# A helical minibinder for a MarR family regulator

A tryptophan, flanked by a glutamine and a lysine, marks one end of the binding site on a MarR family winged helix-turn-helix transcriptional regulator from *Microtetraspora*. The starting design, a 72-residue minibinder, lays two helices across this largely helical surface.

Target sequence: MQGDGQRLAAGLIRLLHAMSAGLDLNPTDFQCYMLLRSAGAMTPGEIAQWLKLATGSVTGLIDRMEARGLVVRDRHPEDRRKVVVRLADPSGSMSAEDNPLGIRDAMTAMHARYSEVELEIIADWLNRLGDTLNEISAGMYRE

Starting binder: MSRRRRRRRRRRLAREFGQTASQVATVALFLAFWVEEGGDDDDRTSRVLARILRKLARVVTALYRVFPALLR

Co-folded model of the target and the binder:
């Protein structure tokens, strides 16, 4: 991994810890909050797969967040015998009006340093890298 | 180092890398969501930035799938 990639990853992890500390949540519980905010309702199994946690650990995480009123358990839309977990307050517009740490302004300012063509090149490069990695892994797991 | 100790070390590294990758990908997805949600519907700059962040999350997830195979 190149030094720029390590610097970016460290920055994102530091942001996770700073935001979780500000909300008095442990980082794993806040990671789950962020996941549900961005991806919507998920089954406990999907949460476990994404967070790389054992199923028992995810059950405890959901219980803690539910006790704080952050999530609720609901019926799966395609199979009402199954459970999904979702945010108790899924209103995205209210969350968007909060700009803690100035994150939106900082991202906008960083983005404004580049032309549209340059940003599309960055997006294309990331897309190509993702496709390449997926093809490599598909070749590895076919055996 | 014994064969048993090497196996435990490889499993720990794979788990730690997977958890780190999950954290990075989740933050990137959250930032993409936050940037796009806060922009108006015609804000093309926010849409491009959100797309870049989602692609970054996809790359990190793809790296996680490759890393355990390299340890075998």

All structures and binding effects here are model predictions, and experiments might disagree. Substitutions and numbered positions refer to the binder, while three-letter residues belong to the target unless marked otherwise.

## F33W + L49I

Binder Phe33 lies against Arg37 and Ser38, and binder Leu49 against Met107. Following F33W + L49I, the binder is predicted to bind more tightly, and this candidate becomes the current lead. The tryptophan keeps Arg37, while the isoleucine adds His111, plausibly extending the hydrophobic contact.

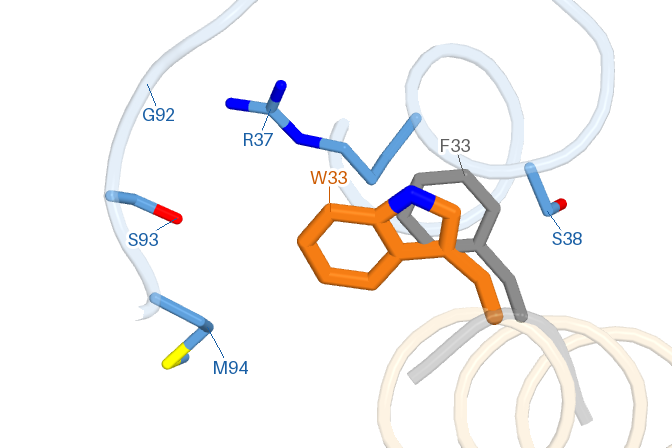
F33W near Arg37, Ser38 and Met94, with the old side chain gray, the new one orange and target residues blue. The close-ups each come from a single predicted structure, whose polar contacts are dashed; only those that persist from model to model count as bonds in the text.

## V24A + L53K + K55R + A62F

The original side chains touch Ala9 and Ile13 (position 24), Met107 (53), Ala123, Leu126 and Asn127 (55), and Leu133 (62). Should these substitutions be made, predicted recognition deteriorates sharply. Positions 24 and 53 lose steady contact and the binder shifts. A charge beside Met107 and a bulky ring against Leu133 are both possible causes.

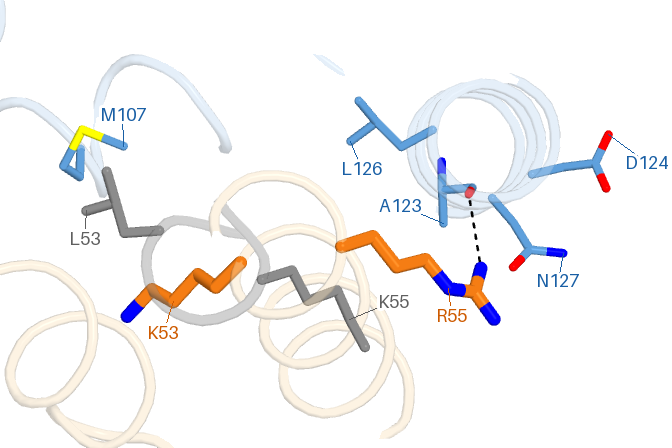
K55R and L53K with Met107, Ala123, Leu126 and Asn127.

## F30V + W34Y + T45R + K55E

The aromatics at 30 and 34 share Met19 and Met94, position 45 has no steady partner, and 55 lies along Ala123, Leu126 and Asn127. In silico, this combination should raise affinity, and it becomes the current lead. The new arginine hydrogen-bonds to the backbone of His111 and Tyr114, probably anchoring the second helix, and the glutamate bonds to Asn127. The smaller residues at 30 and 34 may also ease crowding.

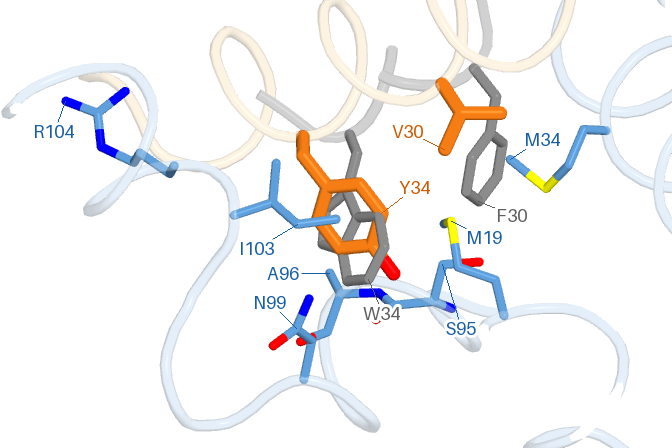
W34Y and F30V with Met19, Met34, Asn99 and Ile103.

## Q19L + D43E + L53M + R65L

Positions 19 and 65 hydrogen-bond to Lys52 and Tyr141, position 43 forms a salt bridge with Arg104, and 53 grazes Met107. The prediction is a regression from the current lead. Although the methionine meets Met107 more fully, the Lys52 bond and the salt bridge disappear, which may outweigh that gain.

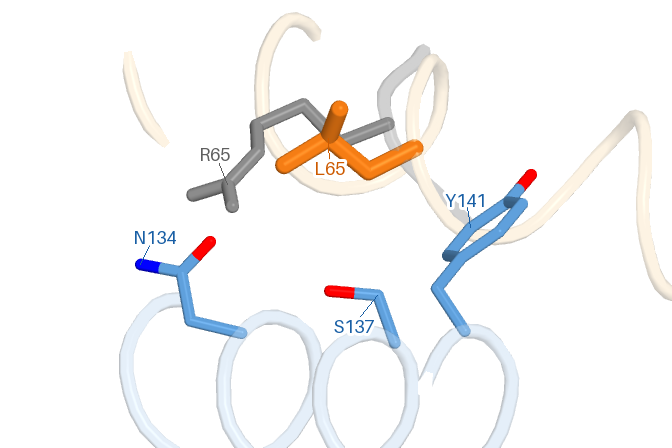
R65L beside Asn134, Ser137 and Tyr141.

## V24A + G39Y

Binder Val24 covers Ala9 and Ile13, and binder Gly39, in the loop, only brushes Arg104. Following both substitutions, weaker binding is expected. The alanine reaches only Leu12, the tyrosine adds little, and backbone bonds from positions 35 and 38 to Arg104 vanish, suggesting a disturbed turn.

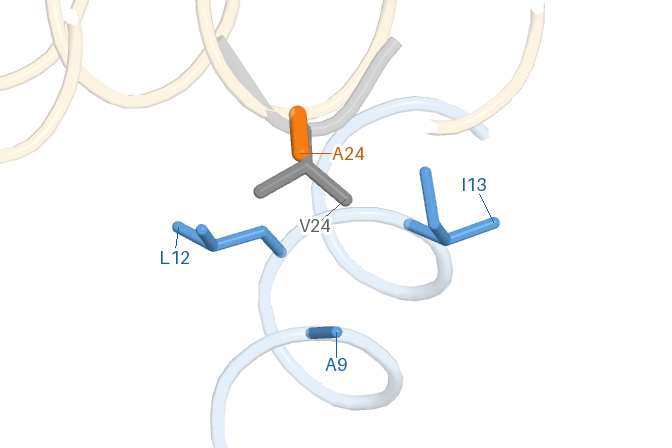
V24A facing Ala9, Leu12 and Ile13.

## L31I + R45Y + E55R + A69G

Position 31 contacts Leu15 and Ile103, 45 bonds to His111 and Tyr114, 55 bonds to Asn127, and 69 meets Met140 and Tyr141. Should all four change, modelled recognition deteriorates. The tyrosine drops the His111 bond, the arginine bonds to Ala123 instead of Asn127, and the glycine scarcely reaches the target. Glycine may also loosen the helix end.

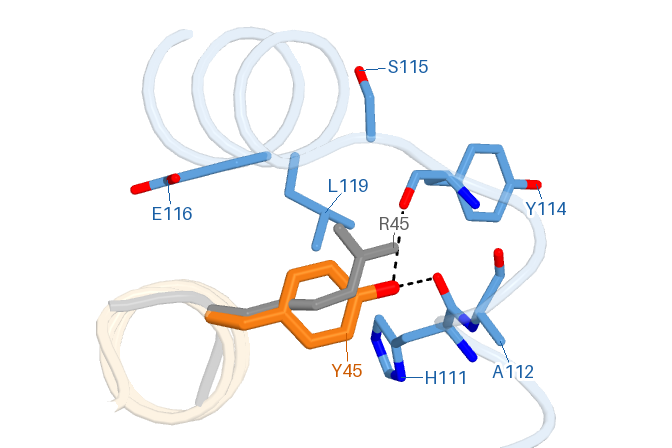
R45Y among His111, Tyr114, Glu116 and Leu119.

## V24Q + L31M + L63G + L70A

These hydrophobic residues cover Ala9 and Ile13 (24), Leu15 and Ile103 (31), Leu133 (63) and Met140 (70). In silico, the set should leave affinity about the same, so the current lead stays. The glutamine adds Leu12 and the methionine adds Met107, perhaps offsetting the contact lost at 63 and 70.

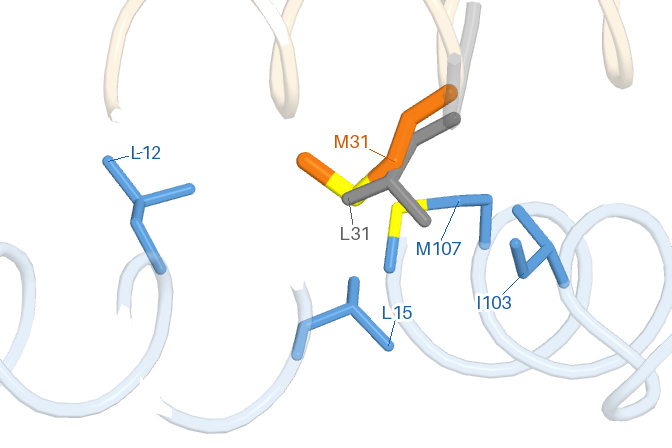
L31M with Leu12, Leu15, Ile103 and Met107.

## T26M + R51S + R58K + A62N

Position 26 hydrogen-bonds to Gln31, 51 rests on Ala123, 58 forms a salt bridge with Asp131, and 62 sits against Leu133. This candidate registers a large predicted regression. The asparagine gains a bond to Gly130, but the lysine has no steady partner, and positions 22 and 26 both stop bonding to Gln31. Polar anchoring thus appears to suffer on both helices.

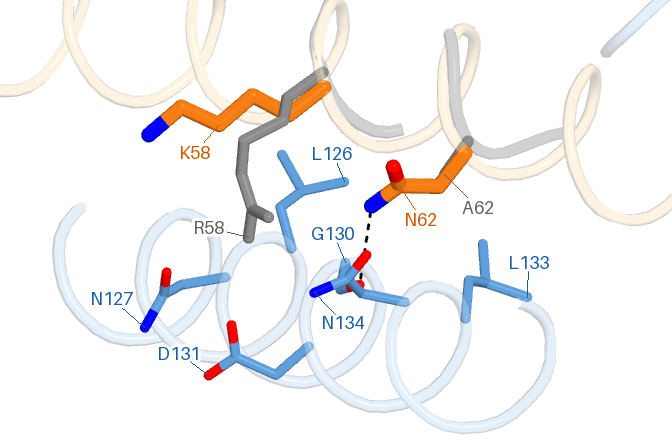
A62N and R58K near Gly130, Asp131, Leu133 and Asn134.

## Q23K + V24Q + R44N + P68V

Position 23 touches Leu16 and Gln31, 24 touches Ala9 and Ile13, 44 pairs with Glu116 and Glu120, and 68 skims Tyr141. Following these substitutions, tighter binding is predicted, and the candidate becomes the current lead. The glutamine adds Leu12 and binder Thr20 reaches Ile13, although the salt bridges at 44 are lost. Removing a helical proline might help, but the contacts alone do not explain the gain.

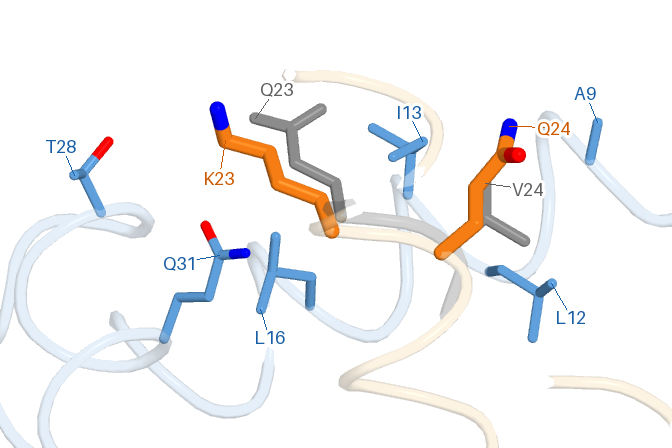
V24Q and Q23K with Ala9, Leu12, Ile13 and Leu16.

## Q19E + V27I + R51N + L70I

Position 19 bonds to the Lys52 backbone, 27 nestles among Leu12, Leu15 and Leu16, and 51 and 70 touch Ala123 and Met140. Should these be replaced, recognition is expected to decline. Both isoleucines keep their partners, so the lost Lys52 bond and thinner contact with Ala123 are the likelier causes.

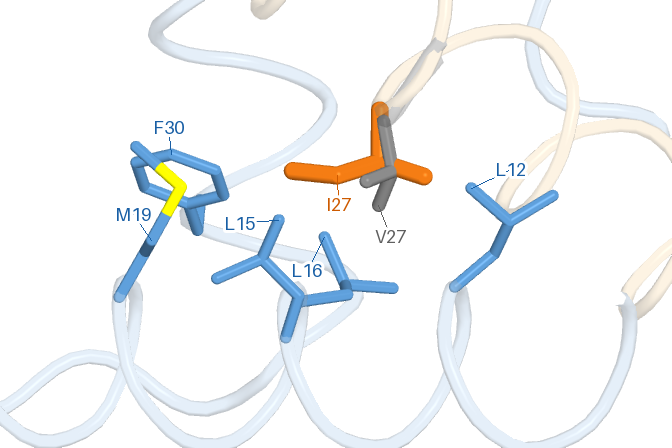
V27I among Leu12, Leu15 and Leu16.

## S22K + R45W

Binder Ser22 hydrogen-bonds to Gln31 and the Trp50 backbone, and binder Arg45 to the backbone of His111 and Tyr114. In silico, the pair should lower affinity greatly. The lysine finds no steady contact, probably being too long for the serine's niche. The tryptophan spreads from His111 to Leu119 without replacing the arginine's bonds.

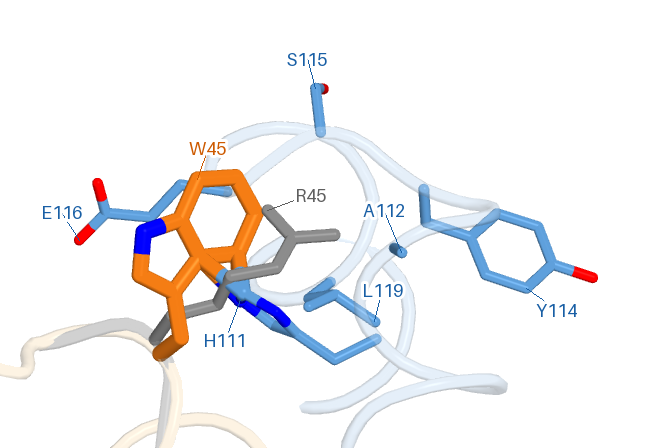
R45W with His111, Ser115, Glu116 and Leu119.

## Y34H + R45W + E55I + L63F

Position 34 contacts Met19, Met94, Asn99 and Ile103, 45 bonds to His111 and Tyr114, 55 bonds to Asn127, and 63 touches Leu133. The computed result is a steep regression from the current lead. The histidine gives up Met19 and Asn99, the bonds at 45 and 55 go, and so do the salt bridges to Arg104 and Asp131. Added hydrophobic contact seems a poor substitute.

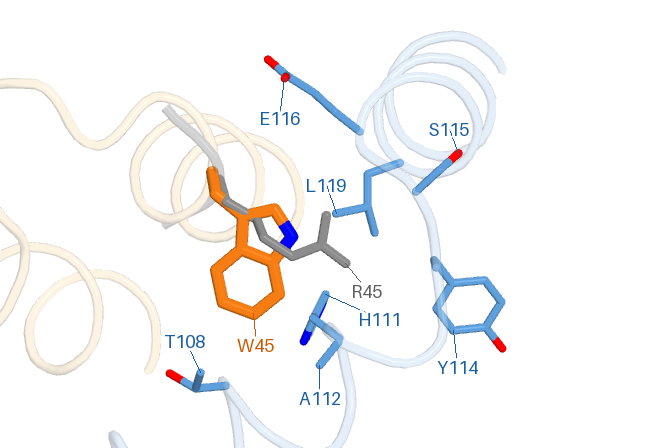
R45W near His111, Tyr114 and Leu119.

## Q24S + V27L + E55Q + L70S

Positions 24 and 27 cover the patch from Ala9 to Leu16, 55 bonds to Asn127, and 70 lies on Met140. Following these substitutions, binding is predicted to be much weaker. The leucine keeps the valine's partners, but the glutamine loses the Asn127 bond, and both serines seem too short to cover their hydrophobic neighbors.

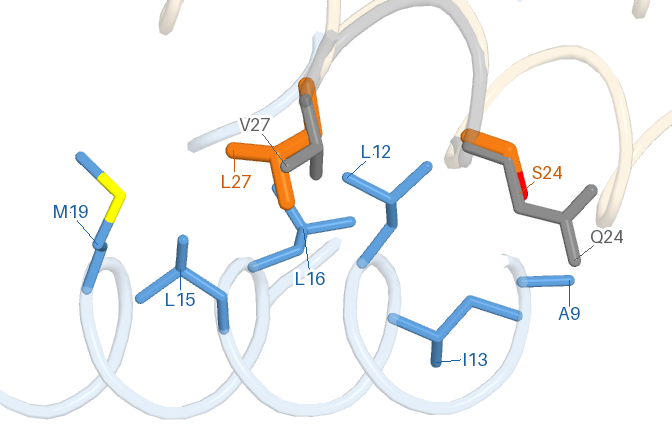
V27L and Q24S with Ala9, Leu12, Ile13, Leu15 and Leu16.

## K23Q + L56H

Binder Lys23 touches Leu16, and binder Leu56 touches Leu8. Should both be changed, predicted recognition continues essentially unaltered, and the current lead is retained. The glutamine regains Gln31 and the histidine still meets Leu8, suggesting some tolerance at both sites.

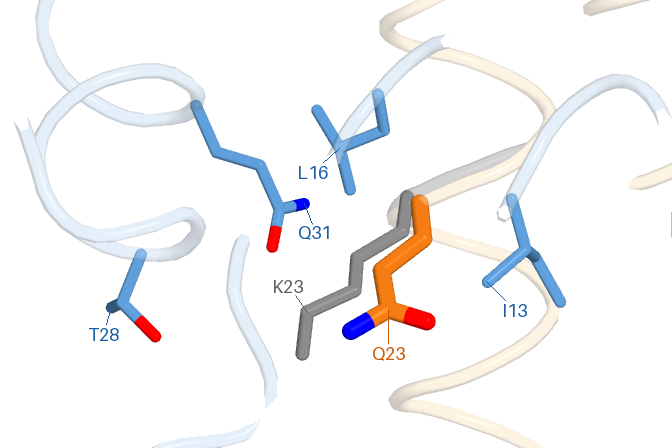
K23Q beside Leu16 and Gln31.

## V30T + W33F + V48I + V68A

Position 30 contacts Met19 and Met34, 33 contacts Met94, 48 contacts Leu119 and Glu120, and 68 grazes Tyr141. In silico, these substitutions should scarcely alter affinity, and they are not carried forward. The threonine keeps the valine's partners, the phenylalanine turns to Arg37, and the isoleucine adds Glu116. Such conservative exchanges probably preserve the fit.

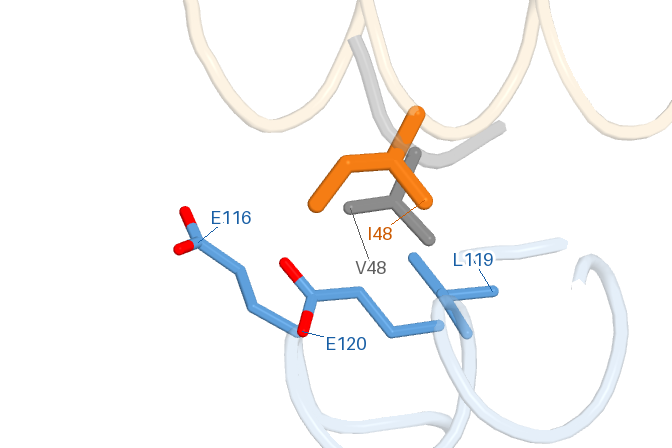
V48I with Glu116, Leu119 and Glu120.

## K23P + L31R + V35I + A62Y

The existing residues meet Leu16 (23), Leu15 and Ile103 (31), Arg104 and Met107 (35), and Leu133 (62). The model returns a severe regression. The binder shifts, positions 31 and 35 lose steady contact, and binder Ser22 loses bonds to Gln31 and Trp50. A helical proline, a charge in a hydrophobic patch and a bulky tyrosine could each contribute.

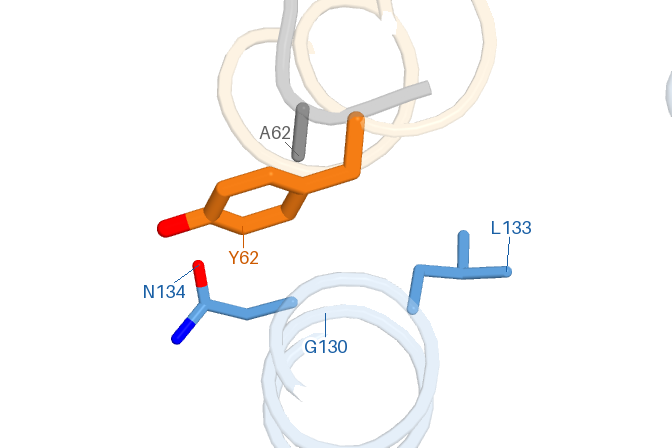
A62Y against Gly130, Leu133 and Asn134.

## What the predictions favor

The best design combines F33W + L49I, F30V + W34Y + T45R + K55E and Q23K + V24Q + R44N + P68V. It is predicted to bind far better than the starting design, with a confidently modelled interface.

Final binder: MSRRRRRRRRRRLAREFGQTASKQATVALVLAWYVEEGGDDDDNRSRVIARILRELARVVTALYRVFVALLR

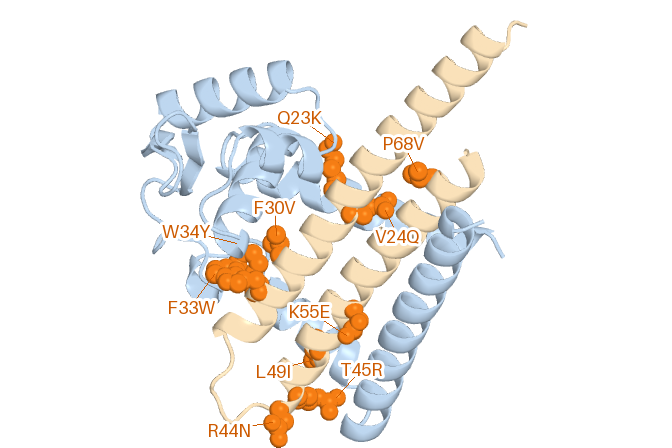
The final complex, with the target pale blue, the binder pale orange and the substituted side chains as orange spheres.

Because substitutions were always combined, preferences at single positions remain inferences. On the first helix, the predictions favor glutamine at 19, serine at 22 and threonine at 26, bonding to Lys52, Trp50 and Gln31. Position 24 should be long enough to cover Ala9 and Ile13. Valine at 27, a compact residue at 30, a nonpolar one at 31 and tyrosine at 34 suit the surface formed by Leu15, Met19 and Ile103.

In the loop and second helix, they favor aspartate at 43 for Arg104, arginine at 45 for the His111 and Tyr114 backbone, glutamate at 55 for Asn127, and arginine at 58 for Asp131. Aliphatic residues at 49, 52, 53 and 59 supply the packing between them. Alanine is favored at 62, where every larger replacement belongs to a candidate with much weaker predicted binding.

The changes to avoid are charges at 31 or 53, a long side chain at 22, alanine or serine at 24, and aromatic bulk in place of the hydrogen bonds at 45.